Redesigning a helical minibinder against a putative pterin-4-alpha-carbinolamine dehydratase

The target was a putative pterin-4-alpha-carbinolamine dehydratase from Actinomycetota, possibly a single domain of the full protein. Its binding site was a largely helical surface with a hydrophobic middle and charged edges.

Target sequence: MRRGWRTRGTRSDYLSDALAVLGGWTQDGVQLKRVLLCDDSQHADLTERIKVAADTLHVRPQINRTDGHTQILLGTPDGDPITDGDVTLAARIEDAYRTVVGPH

Starting binder, 80 residues: QEEESYRESFQSQFAKLFELFLKIYKILRALARENGGRSAEEAFRRLFRSLARMLRKFKNEGMPAKEVKKKMKDVLKALQ

Co-folded model of the target and the binder:
């Protein structure tokens, strides 16, 4: 009872604030979504970088190619709360994206 | 080319500051877990939100990285 109320709410509030610092991440149901403009070559590079970071963090993102974008979903459809690992990966995704599509 | 290098240095500083910020999150989460008081939890939440605002200001307005880093390190030391 006490664990469910305090732990769930406190963690979610903190991590929501952290994601807001990064920007660009939106809620899609119980998952977090990021949509990044990139071409096919950039998508491949970005995907590999994200997978390496995700493996290190023991996080399992969903990565899809859609209409000139890379779509990333964090969290599970079952409604597990977002974790600090998810937020860490989100930050690394932002850095990877800047590296892949940054100044030439 | 100099602007590109300067901009990447700025982004590297942000990444390091964000990692410190998440380290503080982990400590506050552990403290909140062990201490269930609503007053303490609210204070921890205000502290974290204040740091988030500083990071956003650094990211968007370029306030000095040293100032943000010092504040975060002071908070880390206080939380031990």
């Amino acid at each position: 009872m006490r664990r469910g109320w305090r732990t769930r709410g406190t963690r979610s509030d903190y991590l929501s604030d952290a994601l807001a610092v990064l920007g660009g991440w939106t809620q899609d149901g119980v998952q977090l979504k990021r949509v990044l403009l990139c071409d096919d070559s950039q998508h491949a590079d970005l995907t590999e970088r994200i997978k390496v970071a995700a493996d290190t963090l023991h996080v399992r993102p969903q990565i899809n190619r859609t209409d000139g974008h890379t779509q990333i979903l964090l969290g599970t459809p079952d409604g597990d709360p977002i974790t600090d690992g998810d937020v860490t990966l989100a930050a690394r995704i932002e850095d990877a994206y800047r590296t892949v599509v940054g100044p030439h | 080319q100099e602007e590109e290098s300067y901009r990447e240095s700025f982004q590297s500083q942000f990444a390091k500051l964000f990692e410190l910020f998440l380290k503080i999150y982990k400590i506050l989460r552990a403290l909140a877990r062990e201490n269930g008081g609503r007053s303490a939890e609210e204070a921890f939440r205000r502290l974290f939100r204040s740091l988030a605002r500083m990071l956003r200001k650094f990211k968007n307005e370029g306030m000095p990285a040293k100032e943000v880093k010092k504040k975060m390190k002071d908070v880390l030391k206080a939380l031990q």

At the outset, the binder's first helix laid Phe14, Phe18, Phe21 and Leu22 across a patch formed by target Ala18, Val21, Leu22, Val87 and Ala91. The second helix set Phe48 against target Tyr14 and Asp17, and its arginines reached target Asp13 and Asp17. All structures and binding effects here were computed rather than measured, and may be mistaken.

Carrying E41Q, R45H and A52Y, all in the second helix, the first design was predicted to form a far less stable complex than the starting binder. Binder Arg45 had made salt bridges to target Asp13 and Asp17, whereas Glu41 and Ala52 only grazed the surface. A shorter, mostly neutral histidine would struggle to replace those bridges, but no reliable pose emerged to show which substitution mattered.

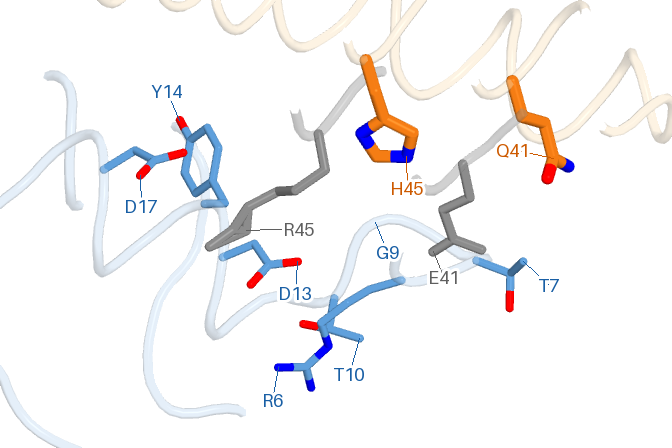
R45H and E41Q near target Thr10, Asp13, Tyr14 and Asp17, with old side chains gray, new ones orange and target residues blue. The close-ups each come from a single predicted structure, whose polar contacts are dashed; the description keeps to bonds found in a majority of the models.

When K59H was made in the starting binder, predicted binding went up. Late in the second helix, Lys59 had hydrogen-bonded to the backbone of target Val21 and Leu22, while histidine only brushed target Val21 and Arg98. Those contacts did not explain the gain, although removing a positive charge near Arg98 may have helped. This became the best design so far.

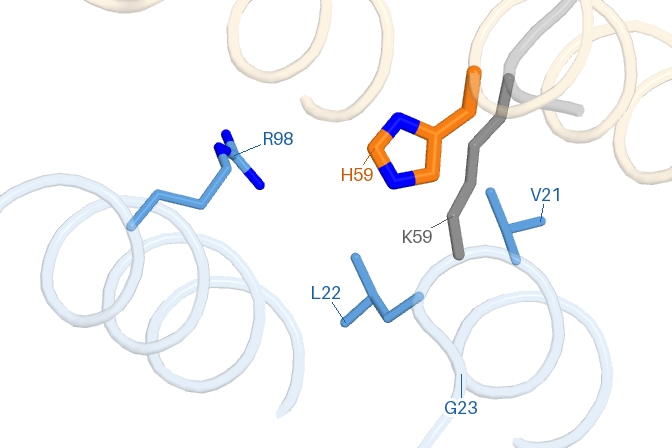
K59H beside target Val21, Leu22, Gly23 and Arg98.

My reading of the prediction was that adding S5A, Q11S and L28M weakened binding greatly. In the first helix, position 5 stayed clear of the target and Ser11 skimmed target Asp95 and Thr99. Leu28 had rested against target Tyr14, a contact methionine did not keep, and binder Phe14 and Tyr25 also lost some packing. The helix may have been less well seated, and the set was dropped.

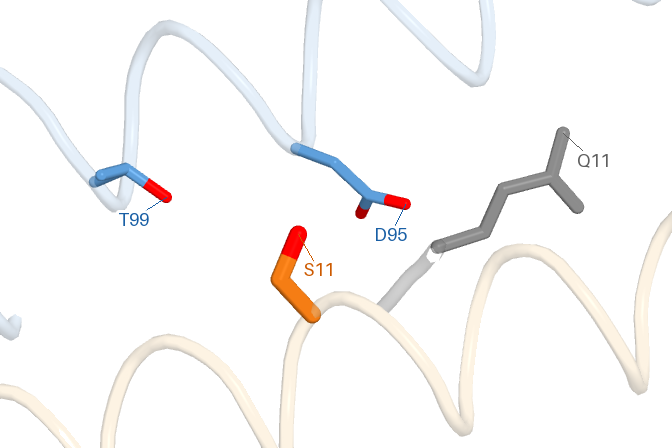
Q11S near target Asp95 and Thr99, with the old binder laid onto the new pose.

As a result of R29S, R38Q and R56D, computed affinity decreased. Binder Arg29 had leaned on target Arg11, and Arg56 had hydrogen-bonded to the backbone of target Ala20. Their shorter replacements hardly reached the target, and position 38 remained outside the interface. Aspartate cannot donate a hydrogen bond to a backbone carbonyl, which could account for part of the loss.

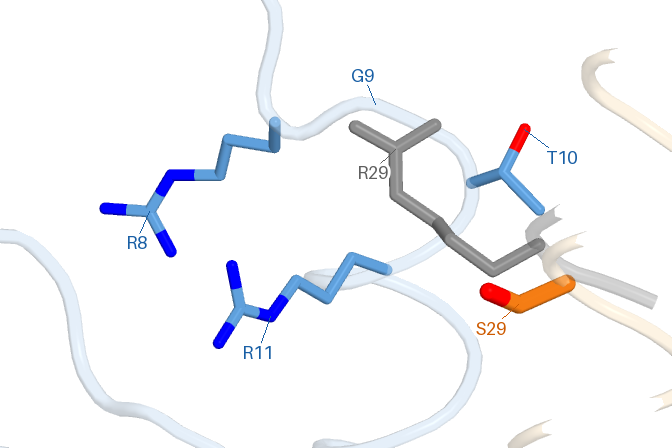
R29S beside target Arg8, Gly9, Thr10 and Arg11.

With E4W, Q11M and R38W, the binder was expected to hold the target far less avidly. All three exchanged polar side chains for hydrophobic ones at positions with no lasting target contact in the best design so far. The variant could not be placed with confidence, so the contacts offered no explanation, though exposed hydrophobic bulk is generally a liability.

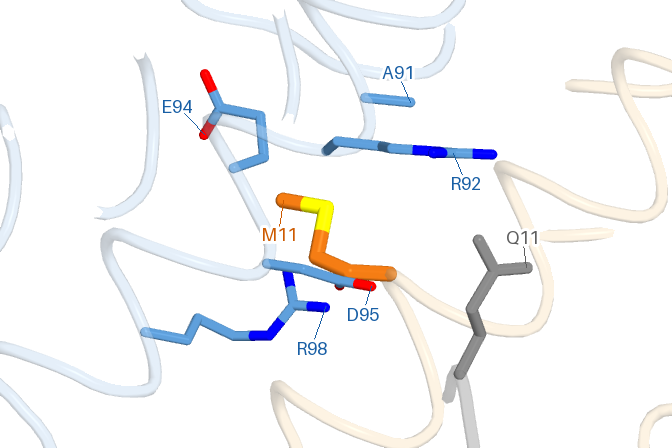
Q11M near target Ala91, Glu94, Asp95 and Arg98, with the variant laid onto the earlier pose.

Carrying E4Y, L28K and R56W, the modelled complex appeared less stable than that of the best design so far. Binder Tyr4 stayed away from the target, and Lys28 gave up leucine's contact with target Tyr14. Trp56 traded arginine's backbone hydrogen bond for packing against target Leu22, Gly23 and Glu94. The binder shifted, bringing its Phe14 onto target Ala91 and Glu94 but loosening its Phe21 and Leu22. The new packing apparently did not repay the losses.

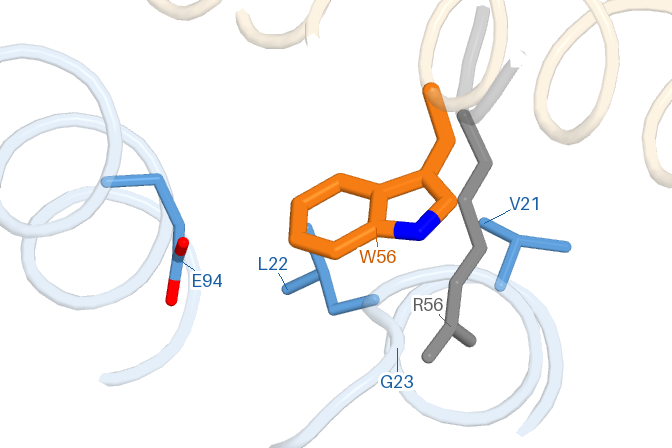
R56W among target Val21, Leu22, Gly23 and Glu94, with the old binder laid onto the new pose.

When Q11K, F18M, F48R and R56A were made together, predicted binding went down. Binder Met18 kept most of phenylalanine's hydrophobic partners, losing target Ala18. Phe48 had covered target Tyr14, Asp17 and Ala18, but arginine merely approached Asp17. Binder Ala56 lost the bond to target Ala20, Lys11 only grazed target Asp95, and the pose moved. A weaker grip by the second helix was one plausible cause.

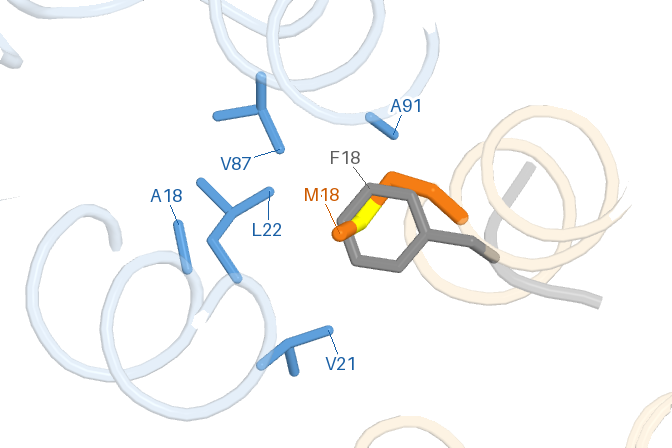
F18M against target Ala18, Val21, Leu22, Val87 and Ala91.

The prediction suggested that S12A, F14M, A15M and R29K, all in the first helix, weakened binding severely. Binder Phe14 had sat on target Val21 and Leu22, and Arg29 on target Arg11, while Ser12 and Ala15 lay just within reach of target Asp95. Losing the ring at 14 or crowding position 15 could have hurt, but without a dependable pose I could not tell.

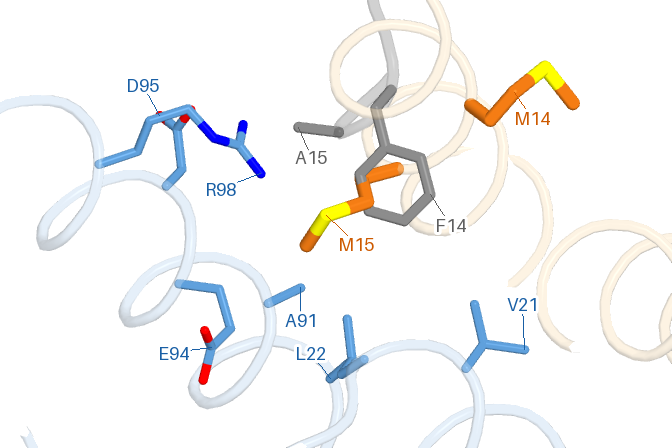
A15M and F14M near target Val21, Leu22, Ala91, Glu94 and Asp95.

As a result of S12L, F18M and F48R, predicted affinity fell sharply. Binder Leu12 stayed as marginal to target Asp95 as serine had been, and Met18 again occupied the hydrophobic patch. This time Arg48 formed a salt bridge with target Asp17, yet the binder shifted and its Leu22 and Tyr25 lost packing. The new ion pair seemed unable to compensate.

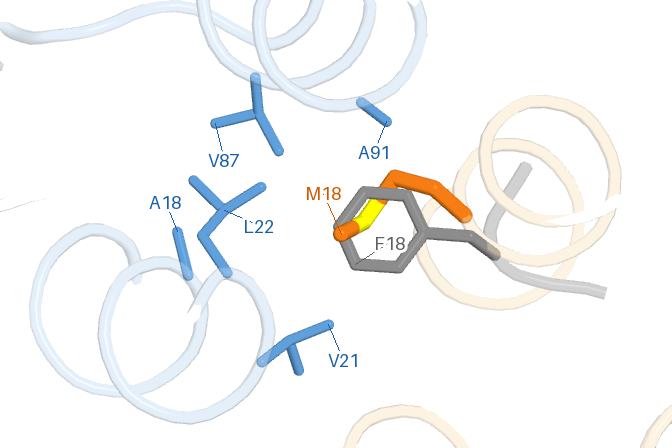
F18M surrounded by target Ala18, Val21, Leu22, Val87 and Ala91.

With F48R alone, the binder was predicted to bind far less avidly. Phenylalanine's packing against target Tyr14, Asp17 and Ala18 gave way to a glancing contact with Asp17. The pose changed, and binder Leu22 came off target Val87 and Thr88. I inferred that a long, charged side chain suited this partly hydrophobic spot poorly, despite the nearby acid. It probably burdened both earlier designs that contained it.

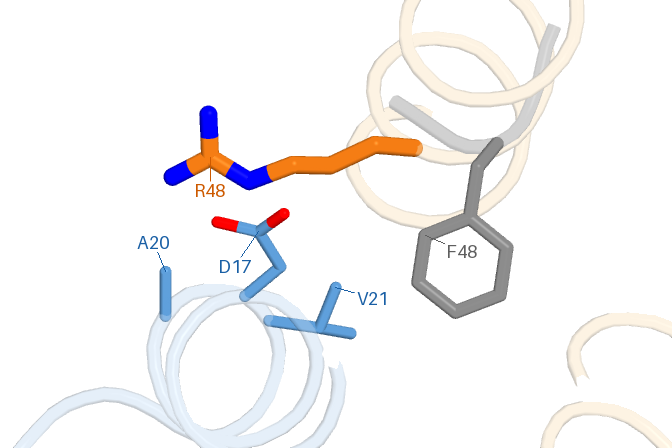
F48R near target Asp17, Ala20 and Val21, with the old binder laid onto the new pose.

Carrying L22E, R38K and R56H, the computed complex appeared less stable than that of the best design so far, still the K59H binder. Binder His56 preserved the hydrogen bond to target Ala20, and Lys38 scarcely met target Arg6. Binder Leu22 had nestled against target Val87 and Thr88, whereas glutamate made only faint contacts, including one with target Asp84. Lost hydrophobic packing and repulsion between the acids may have driven the accompanying shift in pose.

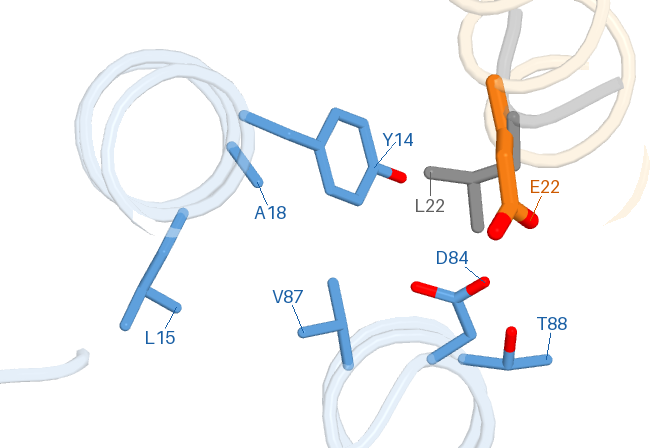
L22E near target Tyr14, Asp84, Val87 and Thr88.

When Q13T, Y25G and P64S were introduced, predicted binding went up. Neither position 13 in the first helix nor position 64 in a loop engaged the target, before or after. Binder Tyr25 had lain against target Arg11, Tyr14, Leu15 and Asp84, while glycine only skimmed target Trp5 and Tyr14. The binder resettled: its Arg29 moved from target Arg11 to Tyr14, and its Ser12 gained a backbone hydrogen bond to target Asp95. Glycine usually costs a helix stability, but removing the bulky ring may have allowed a better overall fit. Y25G was not tested alone, and all three substitutions were carried forward with K59H.

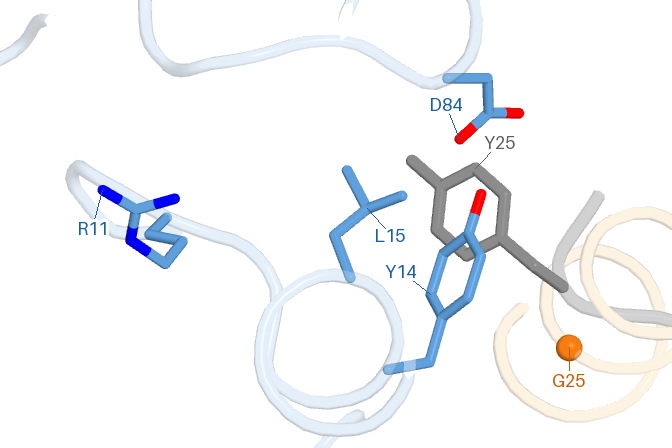
Y25G beside target Arg11, Tyr14, Leu15 and Asp84.

My reading of the next prediction was that F18M, K26R, K57A and E61G strengthened binding. Binder Met18 lay against target Val21, Leu22, Val87 and Ala91. Arg26 retained lysine's salt bridge to target Asp84 and added packing against target Tyr14, as a flat guanidinium group readily can. Positions 57, in the second helix, and 61, in a loop, stayed off the interface. Binder Phe14 gained target Ala91 and Glu94 and a backbone hydrogen bond to Asp95, while Ser12 lost its bonding there. Flexibility at 18 and reach at 26 may both have contributed. This became the best design so far.

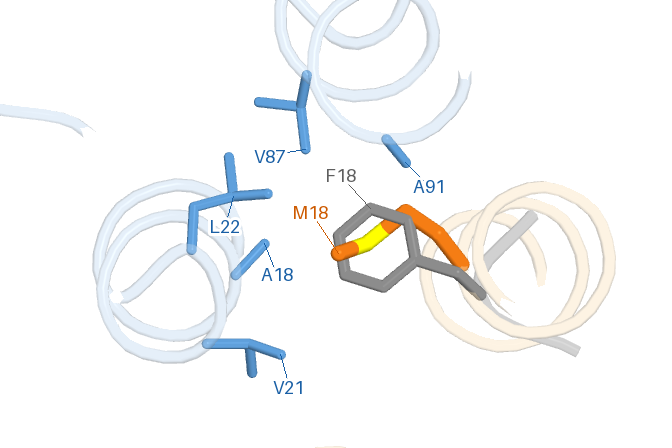
F18M facing target Ala18, Val21, Leu22, Val87 and Ala91.

After R38A, computed affinity held about level. Neither arginine nor alanine at this second-helix position made a persistent target contact, so the side chain seemed dispensable for binding. The substitution was not kept.

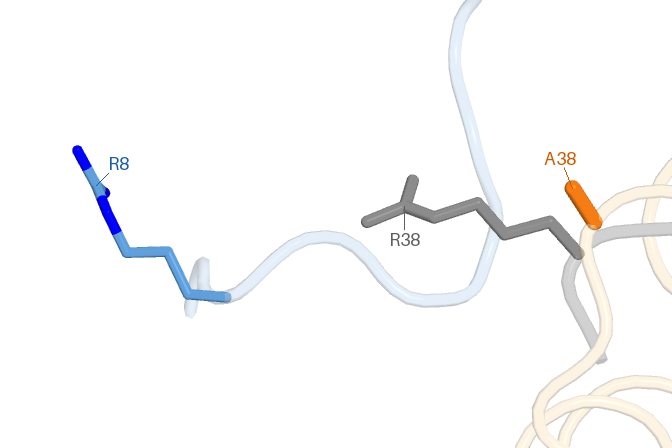
R38A shown with target Arg8.

With R49Y, the binder was expected to bind much less avidly. Arg49, on the second helix, had lain against target Asp17 and formed a salt bridge with it, whereas tyrosine found no stable partner. As the only substitution, it gave good grounds to infer that this acidic edge favored a positive charge at 49.

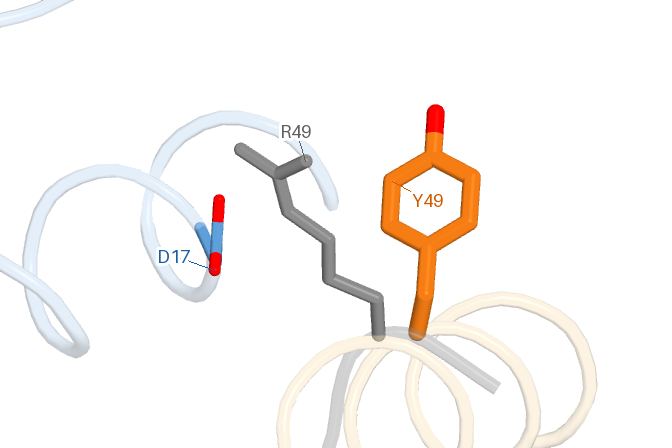
R49Y shown with target Asp17.

Carrying F14H, E19Y, L22I and F48K, the modelled complex appeared far less stable than that of the best design so far. All four binder positions had been in contact: Phe14 with the hydrophobic patch, Glu19 with target Thr88, Leu22 with target Tyr14, Asp84 and Val87, and Phe48 with target Trp5, Tyr14 and Asp17. No trustworthy pose remained. Lysine at 48 recalled the trouble with arginine, but the more polar histidine at 14, or either other change, could also have contributed.

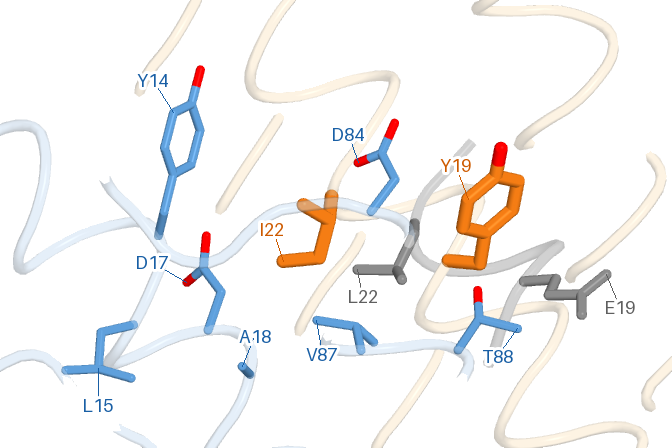
L22I and E19Y near target Tyr14, Asp84, Val87 and Thr88.

When F48A was made alone, predicted binding stayed about the same. Alanine gave up the ring's packing and only brushed target Tyr14 and Asp17. The binder adjusted, with its Met18 reaching target Ala18 and its Phe21 reaching target Tyr14, while its Leu28 and Arg29 left target Trp5. The ring was therefore dispensable in this background. That suggested arginine's charge or length had been the earlier problem, although the binder had changed in between. Phe48 was retained.

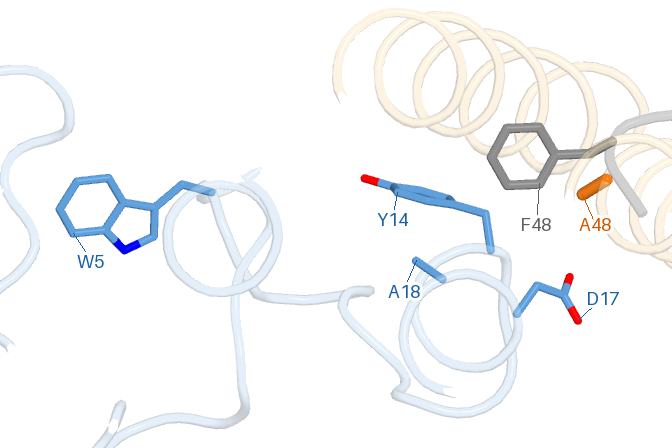
F48A beside target Trp5, Tyr14, Asp17 and Ala18.

As a result of R33L, R45Y, A52F and L55H, predicted affinity dropped steeply. Binder Arg45 had rested on target Trp5 and Leu55 on target Val21, while Arg33 just reached target Asp13 and Ala52 lay near target Asp17 and Val21. The variant had no reliable pose to interpret. Both designs with an aromatic residue at 52 fared this way, hinting at crowding, but both had also replaced Arg45.

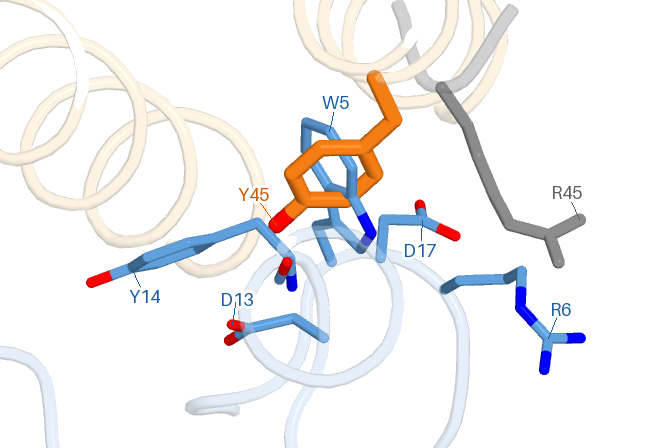
R45Y near target Trp5, Arg6, Asp13, Tyr14 and Asp17, with the variant laid onto the earlier pose.

The best design overall carried Q13T, F18M, Y25G, K26R, K57A, K59H, E61G and P64S. It was predicted to bind far better than the starting binder, with a confidently modelled interface.

Final sequence: QEEESYRESFQSTFAKLMELFLKIGRILRALARENGGRSAEEAFRRLFRSLARMLRAFHNGGMSAKEVKKKMKDVLKALQ

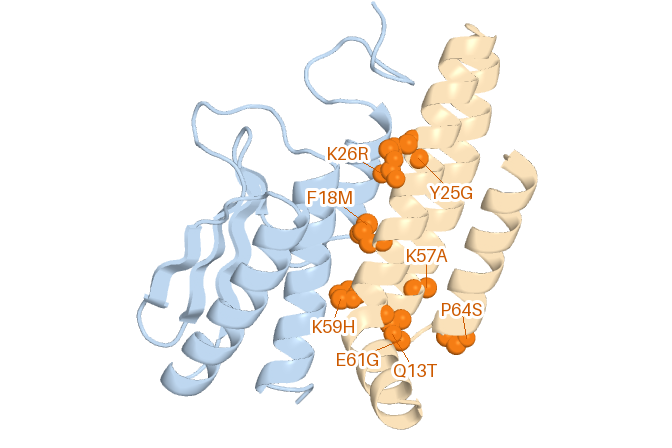
The whole final complex, with the target pale blue, the binder pale orange and side chains that differ from the start as orange spheres.

The predictions favored a hydrophobic face over target Ala18, Val21, Leu22, Val87 and Ala91, supplied by binder Phe14, Met18, Phe21, Leu22 and Leu55. Around it, they favored positive side chains facing the target's acids. Binder Arg49 against target Asp17 had the clearest support, joined by Arg26 against target Asp84 and Arg29 against target Asp13. At one end, binder Leu28, Arg29, Glu41, Arg45 and Phe48 gathered around target Trp5. Toward the other, binder Arg56 hydrogen-bonded to the backbone of target Ala20, and histidine, preferred over lysine at 59, bonded to target Arg98.

Glycine at binder position 25 and methionine at 18 were favored only in combination with other substitutions, and position 48 accepted phenylalanine or alanine. The predictions argued most directly against arginine at 48 and against trading the Arg49 salt bridge for a tyrosine. More tentatively, they discouraged acids at 22 or 56, replacing Phe14 or Leu28, and aromatic bulk at 52.